Stepwise changes to a nanobody against the fungal Fol3 protein

The target was the putative dihydrofolate synthetase Fol3 from leotiomyceta: MIELGLARVGQLLKHTPLPWRAIHVAGTNGKGSICAAAAQMLHRAGIPHGRFTSPHLVDRWDCISINEQPVAESVFREVEHLVQGRNEREGINATEFELLTATAFELFTRAQIEIGVIETGMGGRLDATNVLQQPLVTVICKIGLDHQAFLGDTIEKIAFEKAGILKPGVPCVVEGTNSPSVIEMETLW

The starting nanobody, numbered sequentially along its chain, was: QVQLVESGGGLVQAGGSLRLACIASGRTFDPQYLAWFRQAPGKEREFVAAISIYTGETYYGESVKGRFTISRDNAKNTVYLQMNRLKPEDTAVYFCAASRTSRKDTRPPEDYDFWGQGTQVTVSS

Structure prediction before any mutation:
């Protein structure tokens, strides 16, 4: 049985400093649009930034951008090999998404970005991207039914999982069209 | 220590082409940008072209845009400058440079940490 959690991605990144700060985005719908808008504002401001989005469109490195340009294939493969080597050497048994997440974060550190715009893959609380400890801001987009076998069969259960990206002392922005119970849940913490 | 070594310079007639290469070597070399600058006698060093290591995005000086192409060999620590439709005004010593800064502006020479010794390009009319 494969255990869900943050231990595997944490181990992949244990020697990788994460000096950049994150705009961390979870939700069912609208994550990509919010990430694009945030990244465009950073781009216009001239702030070195990375963007890590949902599954690739054509190639795996499509989901990783620096200053709104995709990382070069050769650079991605070099860092991917390094991360895959850690996985094998230490017997981590990371998932494909955990490997991709670790590769993205390593690339962002090496590229010396200042801010990362980070989209969750699934849920939030146990998503690999939730290895981030102190984001600049967390964003909860529209919550709906998604991934019910893993996140739960109600809006409230799914909202709980996605609320797991919230951190004490970190500002939170919640989509205003969510139901009152979802908004109350995301703002209580 | 980081070393940048240029090659490929020489004499060429106006309208001709030339390809410069810059080989980078050194322990823990992790640049953000590789670039070409040039300096004609009695003039200040001029930005020619730059390439982002992480994205491959390229930047060009206005006087060379459309005629020169910067590229990088992924399998080697080599950056190239393909120079087409050369003019006598392109006569200069061409320097390879590397920057470790993530700043967006790639044009100021003071943002480059490492420099090669240069290679002479002479374009006869």
């Amino acid at each position: 049985m494969i255990e869900l959690g943050l231990a595997r991605v944490g181990q992949l990144l244990k020697h990788t400093p994460l000096p950049w700060r994150a705009i961390h985005v979870a939700g069912t719908n609208g994550k990509g649009s919010i990430c694009a808008a945030a990244a465009q504002m950073l781009h216009r401001a001239g702030i070195p930034h990375g963007r890590f989005t949902s599954p690739h469109l054509v190639d795996r490195w499509d989901c990783i951008s620096i200053n709104e340009q995709p990382v070069a294939e050769s650079v991605f493969r070099e860092v991917e090999h390094l991360v895959q080597g850690r996985n094998e050497r230490e017997g981590i048994n990371a998932t494909e998404f955990e490997l991709l997440t670790a590769t993205a974060f390593e690339l962002f550190t090496r590229a010396q970005i200042e801010i990362g715009v980070i989209e969750t893959g699934m849920g939030g609380r146990l998503d690999a991207t939730n290895v981030l400890q102190q984001p600049l801001v967390t964003v909860i987009c529209k919550i709906g039914l998604d991934h019910q076998a893993f996140l739960g069969d109600t809006i409230e259960k799914i909202a709980f999982e996605k609320a797991g990206i919230l951190k004490p002392g970190v500002p939170c922005v919640v989509e205003g069209t969510n139901s009152p119970s979802v908004i109350e849940m995301e703002t209580l913490w | 220590q980081v070393q940048l070594v240029e090659s490929g310079g020489g004499l060429v007639q106006a309208g001709g082409s030339l390809r410069l290469a810059c080989i980078a070597s050194g322990r823990t070399f992790d640049p953000q940008y590789l670039a070409w600058f040039r300096q004609a006698p009695g003039k200040e060093r001029e930005f020619v072209a730059a390439i982002s290591i992480y994205t491959g995005e390229t930047y060009y000086g206005e006087s060379v845009k459309g005629r020169f192409t910067i590229s990088r060999d992924n399998a080697k620590n080599t950056v190239y400058l393909q120079m087409n439709r050369l003019k006598p005004e392109d006569t200069a010593v061409y320097f390879c440079a590397a920057s470790r800064t993530s700043r967006k502006d790639t044009r100021p020479p003071e943002d480059y940490d490492f420099w090669g010794q240069g290679t002479q390009v002479t374009v006869s009319s």

None of these binders was made or tested, and all structures and binding effects are predictions.

In the first step, T55V/E57D was predicted to weaken binding relative to the starting design, which served as the reference. The substitutions replaced a hydroxyl with a methyl group and shortened an acidic side chain in CDR2. Neither design settled into a reliable position on the target, so no contact explained the loss.

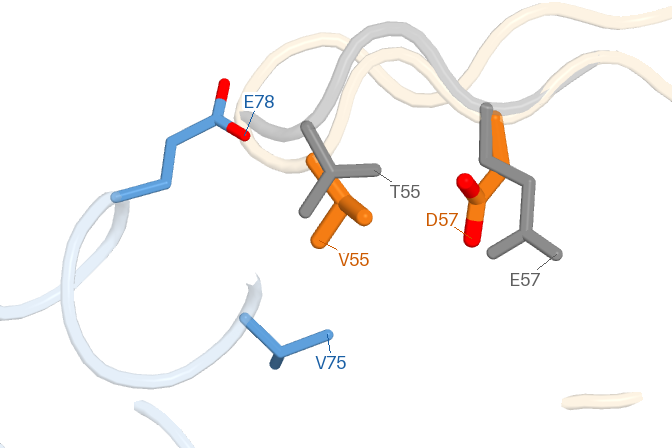
T55V/E57D near target Val75 and Glu78, with the old binder overlaid on the new pose, old side chains gray, new ones orange and target residues blue. Dashes in these pictures mark polar contacts in a single prediction; some don't hold up in repeat predictions, and the text doesn't count them.

According to the structural model, Y54S/S102E decreased binding. It removed an aromatic ring from CDR2 and added a negative charge to CDR3, and the binding site remained uncertain.

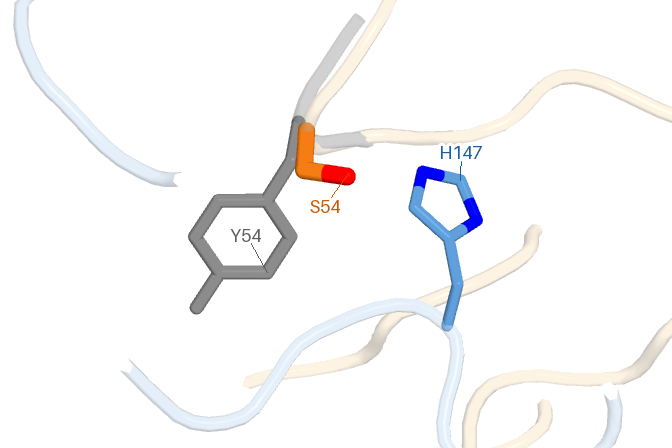
Y54S near target His147, with the old binder overlaid on the new pose.

For Y54T/K104L, the computed verdict was a loss. A small polar residue replaced the CDR2 tyrosine and a hydrophobic one replaced a CDR3 lysine, without producing a credible interface.

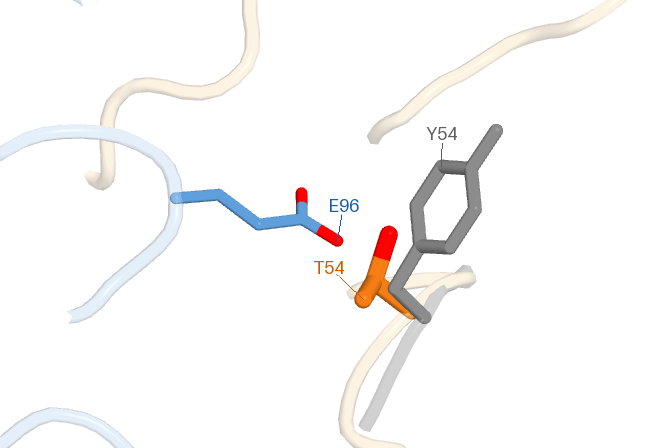
Y54T near target Glu96, with the old binder overlaid on the new pose.

Y54M/R100E was expected to bind less well. Methionine offered a flexible hydrophobic chain in CDR2 and glutamate reversed a charge in CDR3, but the nanobody's placement stayed unresolved.

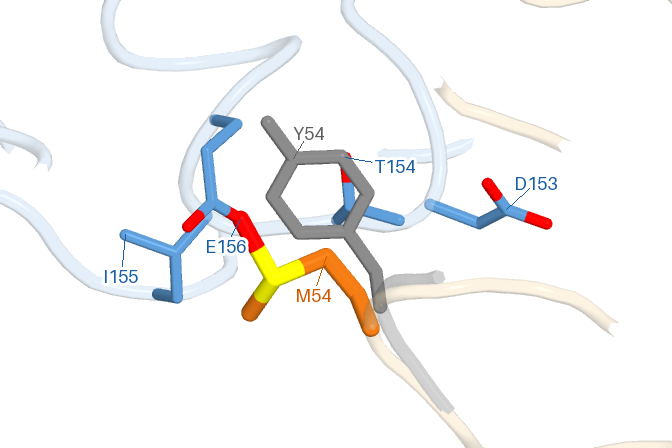
Y54M near target Asp153, Thr154, Ile155 and Glu156, with the old binder overlaid on the new pose.

E57Q/S102P/D105G weakened predicted binding. It removed two negative charges and altered the CDR3 backbone, since proline restricts motion and glycine frees it. There were no dependable contacts to interpret.

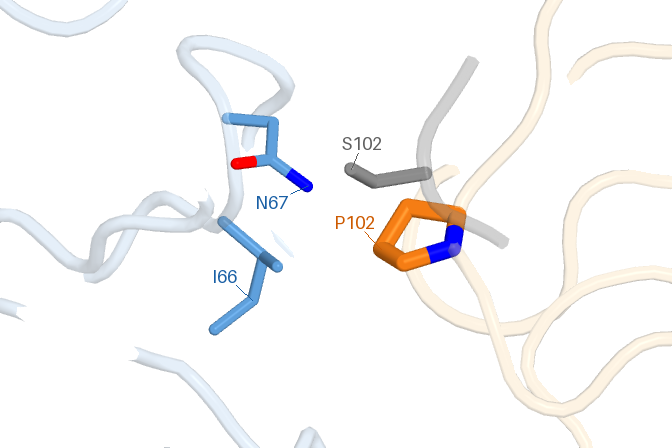
S102P near target Ile66 and Asn67, with the old binder overlaid on the new pose.

In the model, T55I/R100F reduced binding. Both CDR2 and CDR3 became more hydrophobic, yet no definite pose emerged.

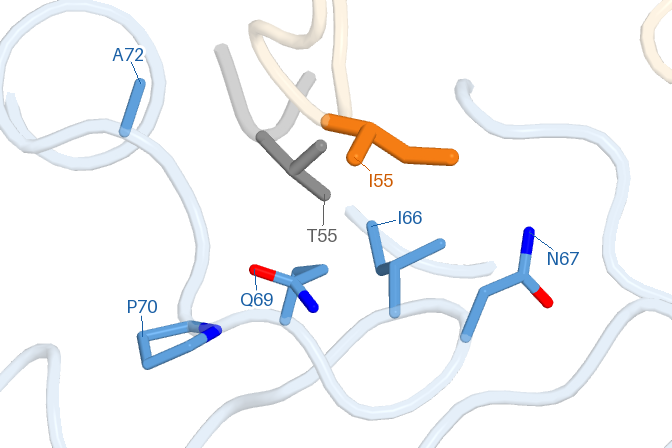
T55I near target Ile66, Asn67, Gln69, Pro70 and Ala72.

The computed result for D30L was a loss. Exchanging this CDR1 aspartate for leucine left the site undefined, and the starting design remained the reference.

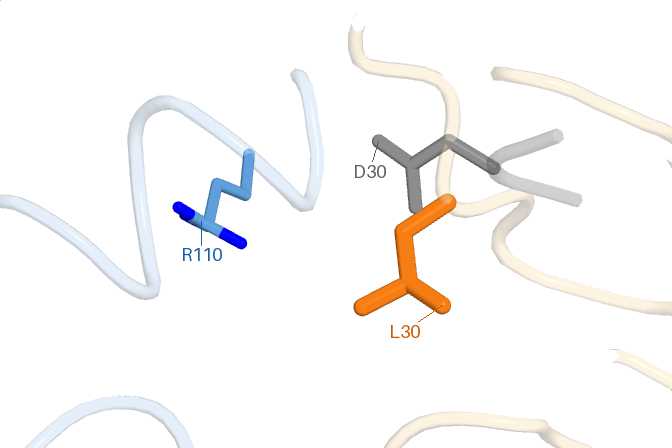
D30L near target Arg110.

S52F/Y54W/T101V was expected to strengthen binding greatly, and it became the reference. A defined interface appeared. In CDR2, Trp54 lay against the target's helical residues Val75, Leu107, Arg110 and Ala111, and its backbone formed a hydrogen bond with that of target Ala72. Phe52 rested on target Ile66 in a strand, while Val101 in CDR3 only grazed target Gln112.

Tryptophan's broad double ring can cover several aliphatic side chains at once, including the hydrocarbon stem of an arginine. That probably suited this patch better than the smaller residues seen at position 54, although the three substitutions arrived together and none could be credited alone.

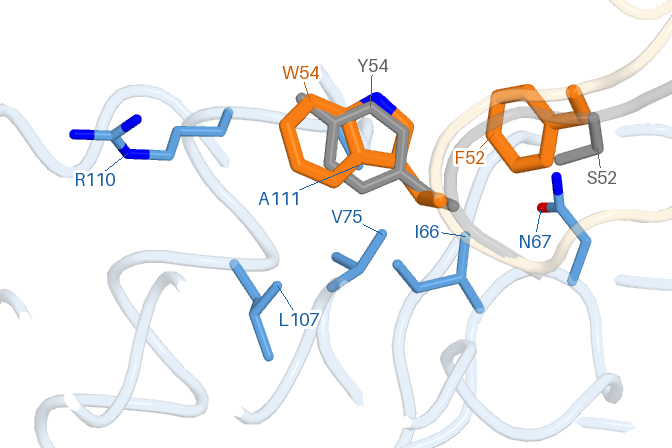
Y54W and S52F with target Ile66, Asn67, Val75, Leu107, Arg110 and Ala111.

G56F strengthened predicted binding and was carried forward. Gly56 in CDR2 had made no lasting contact, whereas phenylalanine packed against target Ala72 and Val75. As the only substitution, it accounted for the gain, probably by extending the nonpolar surface buried beside Trp54.

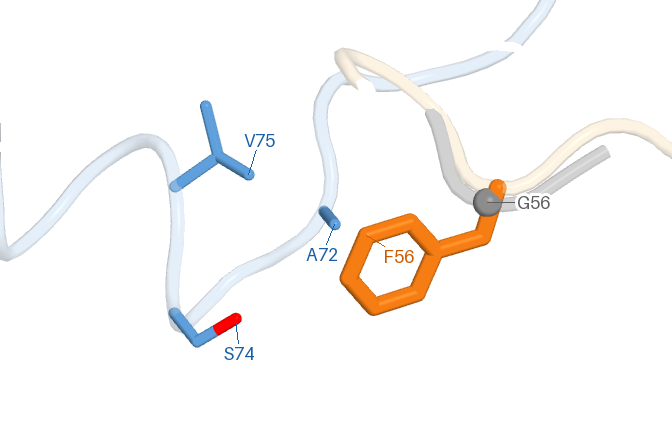
G56F with target Ala72, Ser74 and Val75.

According to the model, F56S/R100Y/V101P sharply decreased binding. Ser56 lost target Val75 and only brushed Ala72. In CDR3, Tyr100 kept the backbone hydrogen bond that Arg100 had made to target Gln112, and Pro101 touched that residue as lightly as valine had. Losing the ring at position 56 was the likeliest cause, though the CDR3 substitutions may have contributed.

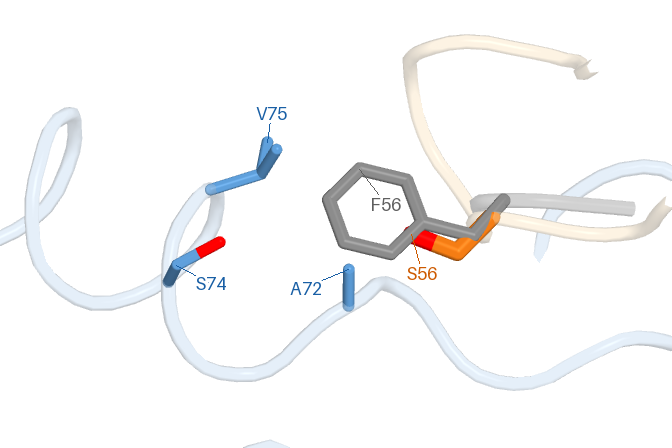
F56S with target Ala72, Ser74 and Val75.

For Q32N/W54E/E57Q, the predicted verdict was a large loss, and the defined pose disappeared. In the reference, Gln32 in CDR1 had hydrogen-bonded to the backbone of target Arg110 and packed on Ala111 and Gln112, while Glu57 had rested on target Gln69. Trp54 had covered the hydrophobic patch, including target Ile66. Glutamate there probably did the most harm, because it offers little nonpolar surface and its charge is costly to bury.

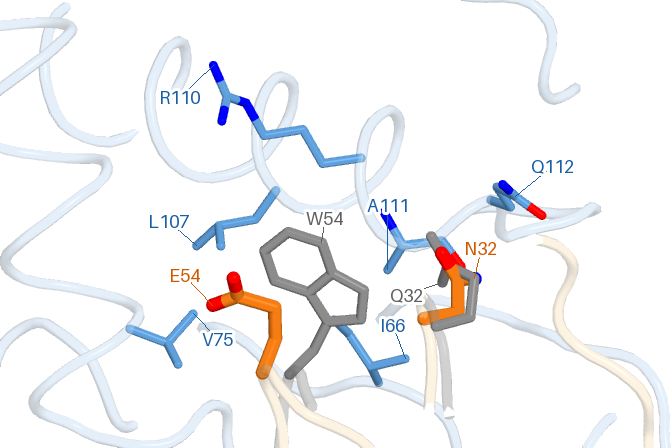
W54E and Q32N, overlaid on the earlier pose, with target Ile66, Val75, Leu107, Arg110, Ala111 and Gln112.

D30S/Q32N was expected to improve binding, and it became the reference. Asp30 had made no stable contact, and Ser30 just reached target Gln112. The shorter Asn32 hydrogen-bonded to the backbone of target Ala111 instead of Arg110, and still packed on Ala111.

CDR3 contacts also shifted. Arg100 lost its bond to target Gln112, but Ser102 gained packing on target Pro48 and a backbone hydrogen bond to Asn67, and Lys104 met target His43. The benefit may therefore have come from a reseating of the loops. It also suggested that Q32N had not driven the previous step's loss.

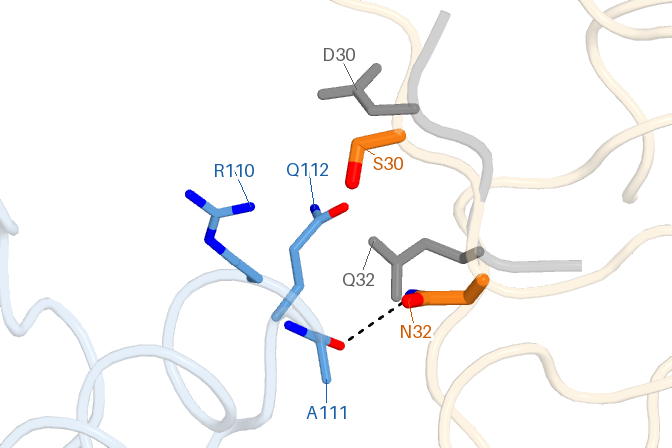
Q32N and D30S with target Arg110, Ala111 and Gln112.

N32Q/I53V/S102P left predicted binding about unchanged and was not kept. Gln32 regained its earlier contacts, and Val53, like isoleucine, only skimmed target Val75. Pro102 kept the packing on target Pro48 and Gln112 but, lacking both a hydroxyl and a backbone NH, lost serine's hydrogen bonds to Asn67 and Gln112. The contacts of Lys104 with target His43 and of framework Asn74 with target Ser74 also went, while the Arg100 bond returned. Gains and losses may have roughly cancelled.

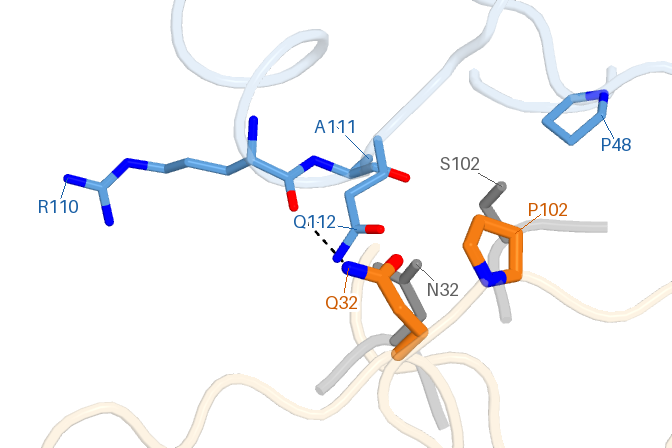
S102P and N32Q with target Pro48, Arg110, Ala111 and Gln112.

In the structural model, S30A/F52G greatly decreased binding. Ala30 gained packing on target Ala111 and Gln112, but Gly52 had no side chain to cover target Ile66. Ser102 also lost its hydrogen bonds and its contact with target Pro48. This suggested that Phe52 both buried Ile66 and helped hold CDR3 in place.

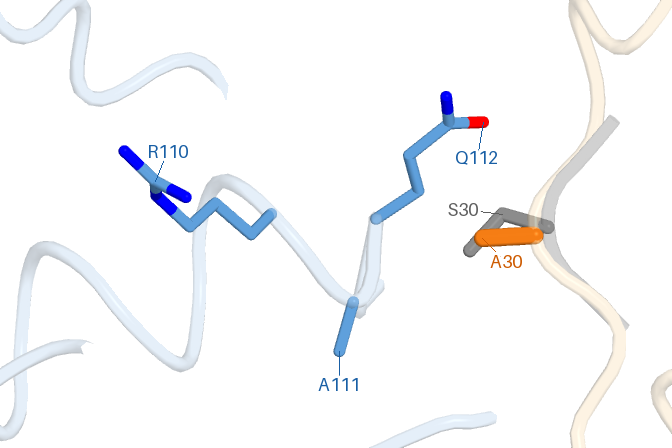
S30A with target Arg110, Ala111 and Gln112, with the old binder overlaid on the new pose.

The computed verdict on F52I/W54Y/R100G was a heavy loss, with no reliable pose left. Arg100 had been only marginally in contact with target Gln112, so the CDR2 substitutions were the stronger suspects. Isoleucine is hydrophobic and tyrosine aromatic, but both are smaller than the residues they replaced, and they may have covered too little of the patch around target Ile66.

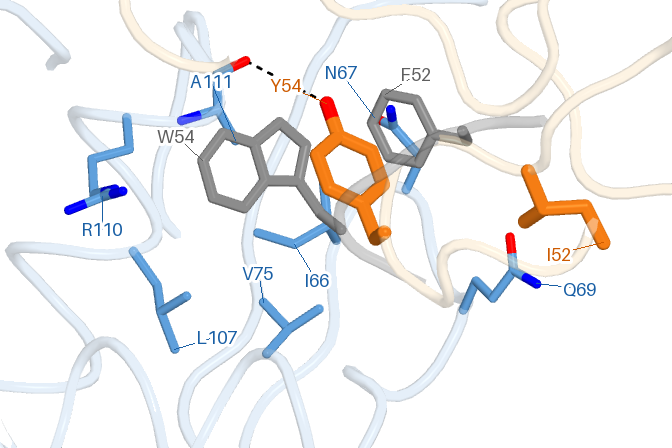
W54Y and F52I with target Ile66, Asn67, Gln69, Val75, Leu107, Arg110 and Ala111.

S102P/P108R was expected to bind more weakly. Pro102 retained only the packing on target Pro48, giving up serine's interactions with Asn67 and Gln112. Once more, Lys104 left target His43 and Arg100 recovered its bond. Position 108 made no consistent contact with either side chain. Because S102P had also been part of a neutral step, the lost hydrogen bonds were not a full explanation, and removing Pro108 may have loosened CDR3.

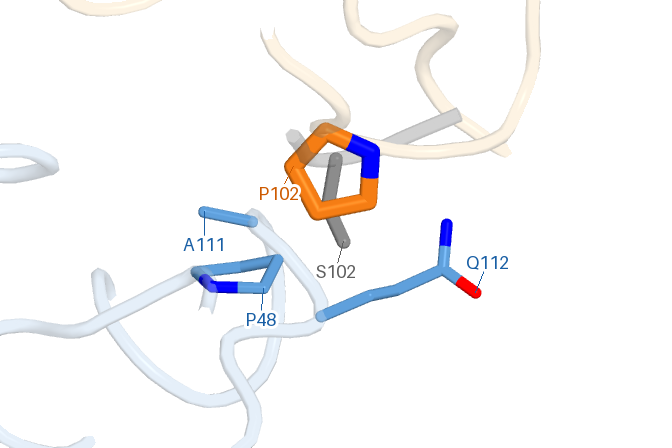
S102P with target Pro48, Ala111 and Gln112.

T55F/E57V/R103F weakened predicted binding severely, and the pose became uncertain. In the reference, Thr55 had packed on target Gln69 and Pro70, Glu57 on Gln69, and Arg103 on Pro48. All three became hydrophobic beside partly polar target loops. Crowding or lost polarity could have been responsible, but the substitutions could not be separated.

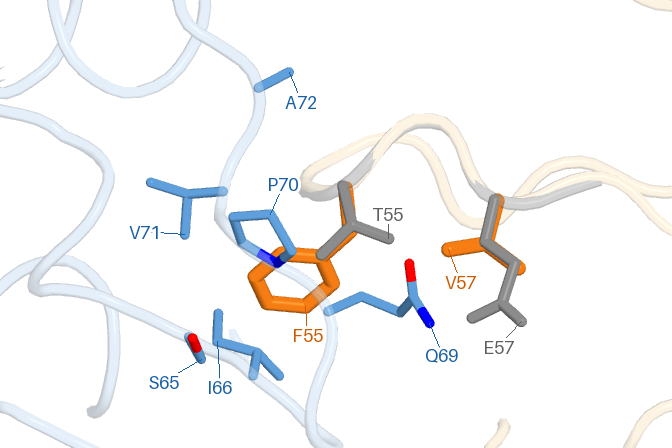
T55F/E57V, overlaid on the earlier pose, with target Ser65, Ile66, Gln69, Pro70, Val71 and Ala72.

The best design carried D30S/Q32N/S52F/Y54W/G56F/T101V. It was predicted to bind far better than the starting nanobody, with moderate confidence in its interface.

Its sequence was: QVQLVESGGGLVQAGGSLRLACIASGRTFSPNYLAWFRQAPGKEREFVAAIFIWTFETYYGESVKGRFTISRDNAKNTVYLQMNRLKPEDTAVYFCAASRVSRKDTRPPEDYDFWGQGTQVTVSS

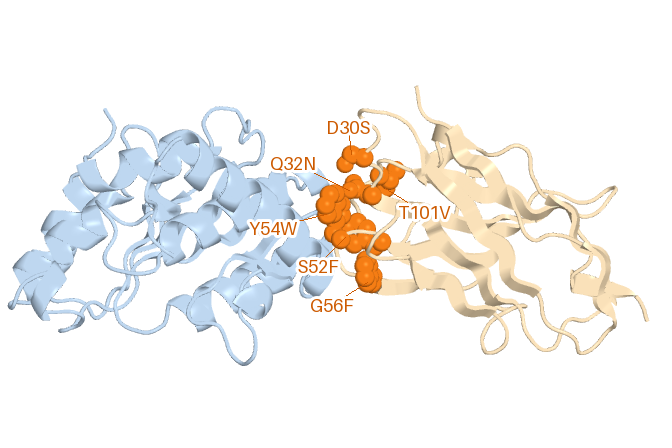
The final complex, with the target pale blue, the binder pale orange and side chains that differ from the start as orange spheres.

For this target, the predictions favored an aromatic cluster in the binder's CDR2: Phe52 on target Ile66, Trp54 across Ile66, Val75, Leu107, Arg110 and Ala111, and Phe56 on Ala72 and Val75. Only Phe56 was assessed on its own. Around that core they favored polar residues, with an amide side chain at binder position 32 reaching the target backbone at Arg110 or Ala111 and, less firmly, Ser102 bonding to target Asn67 and Gln112. Binder Thr55, Glu57, Asn74, Arg103 and Lys104 completed the rim. The predictions argued against shrinking any of the three aromatic residues, placing a charge at position 54, or making positions 55, 57 and 103 hydrophobic together.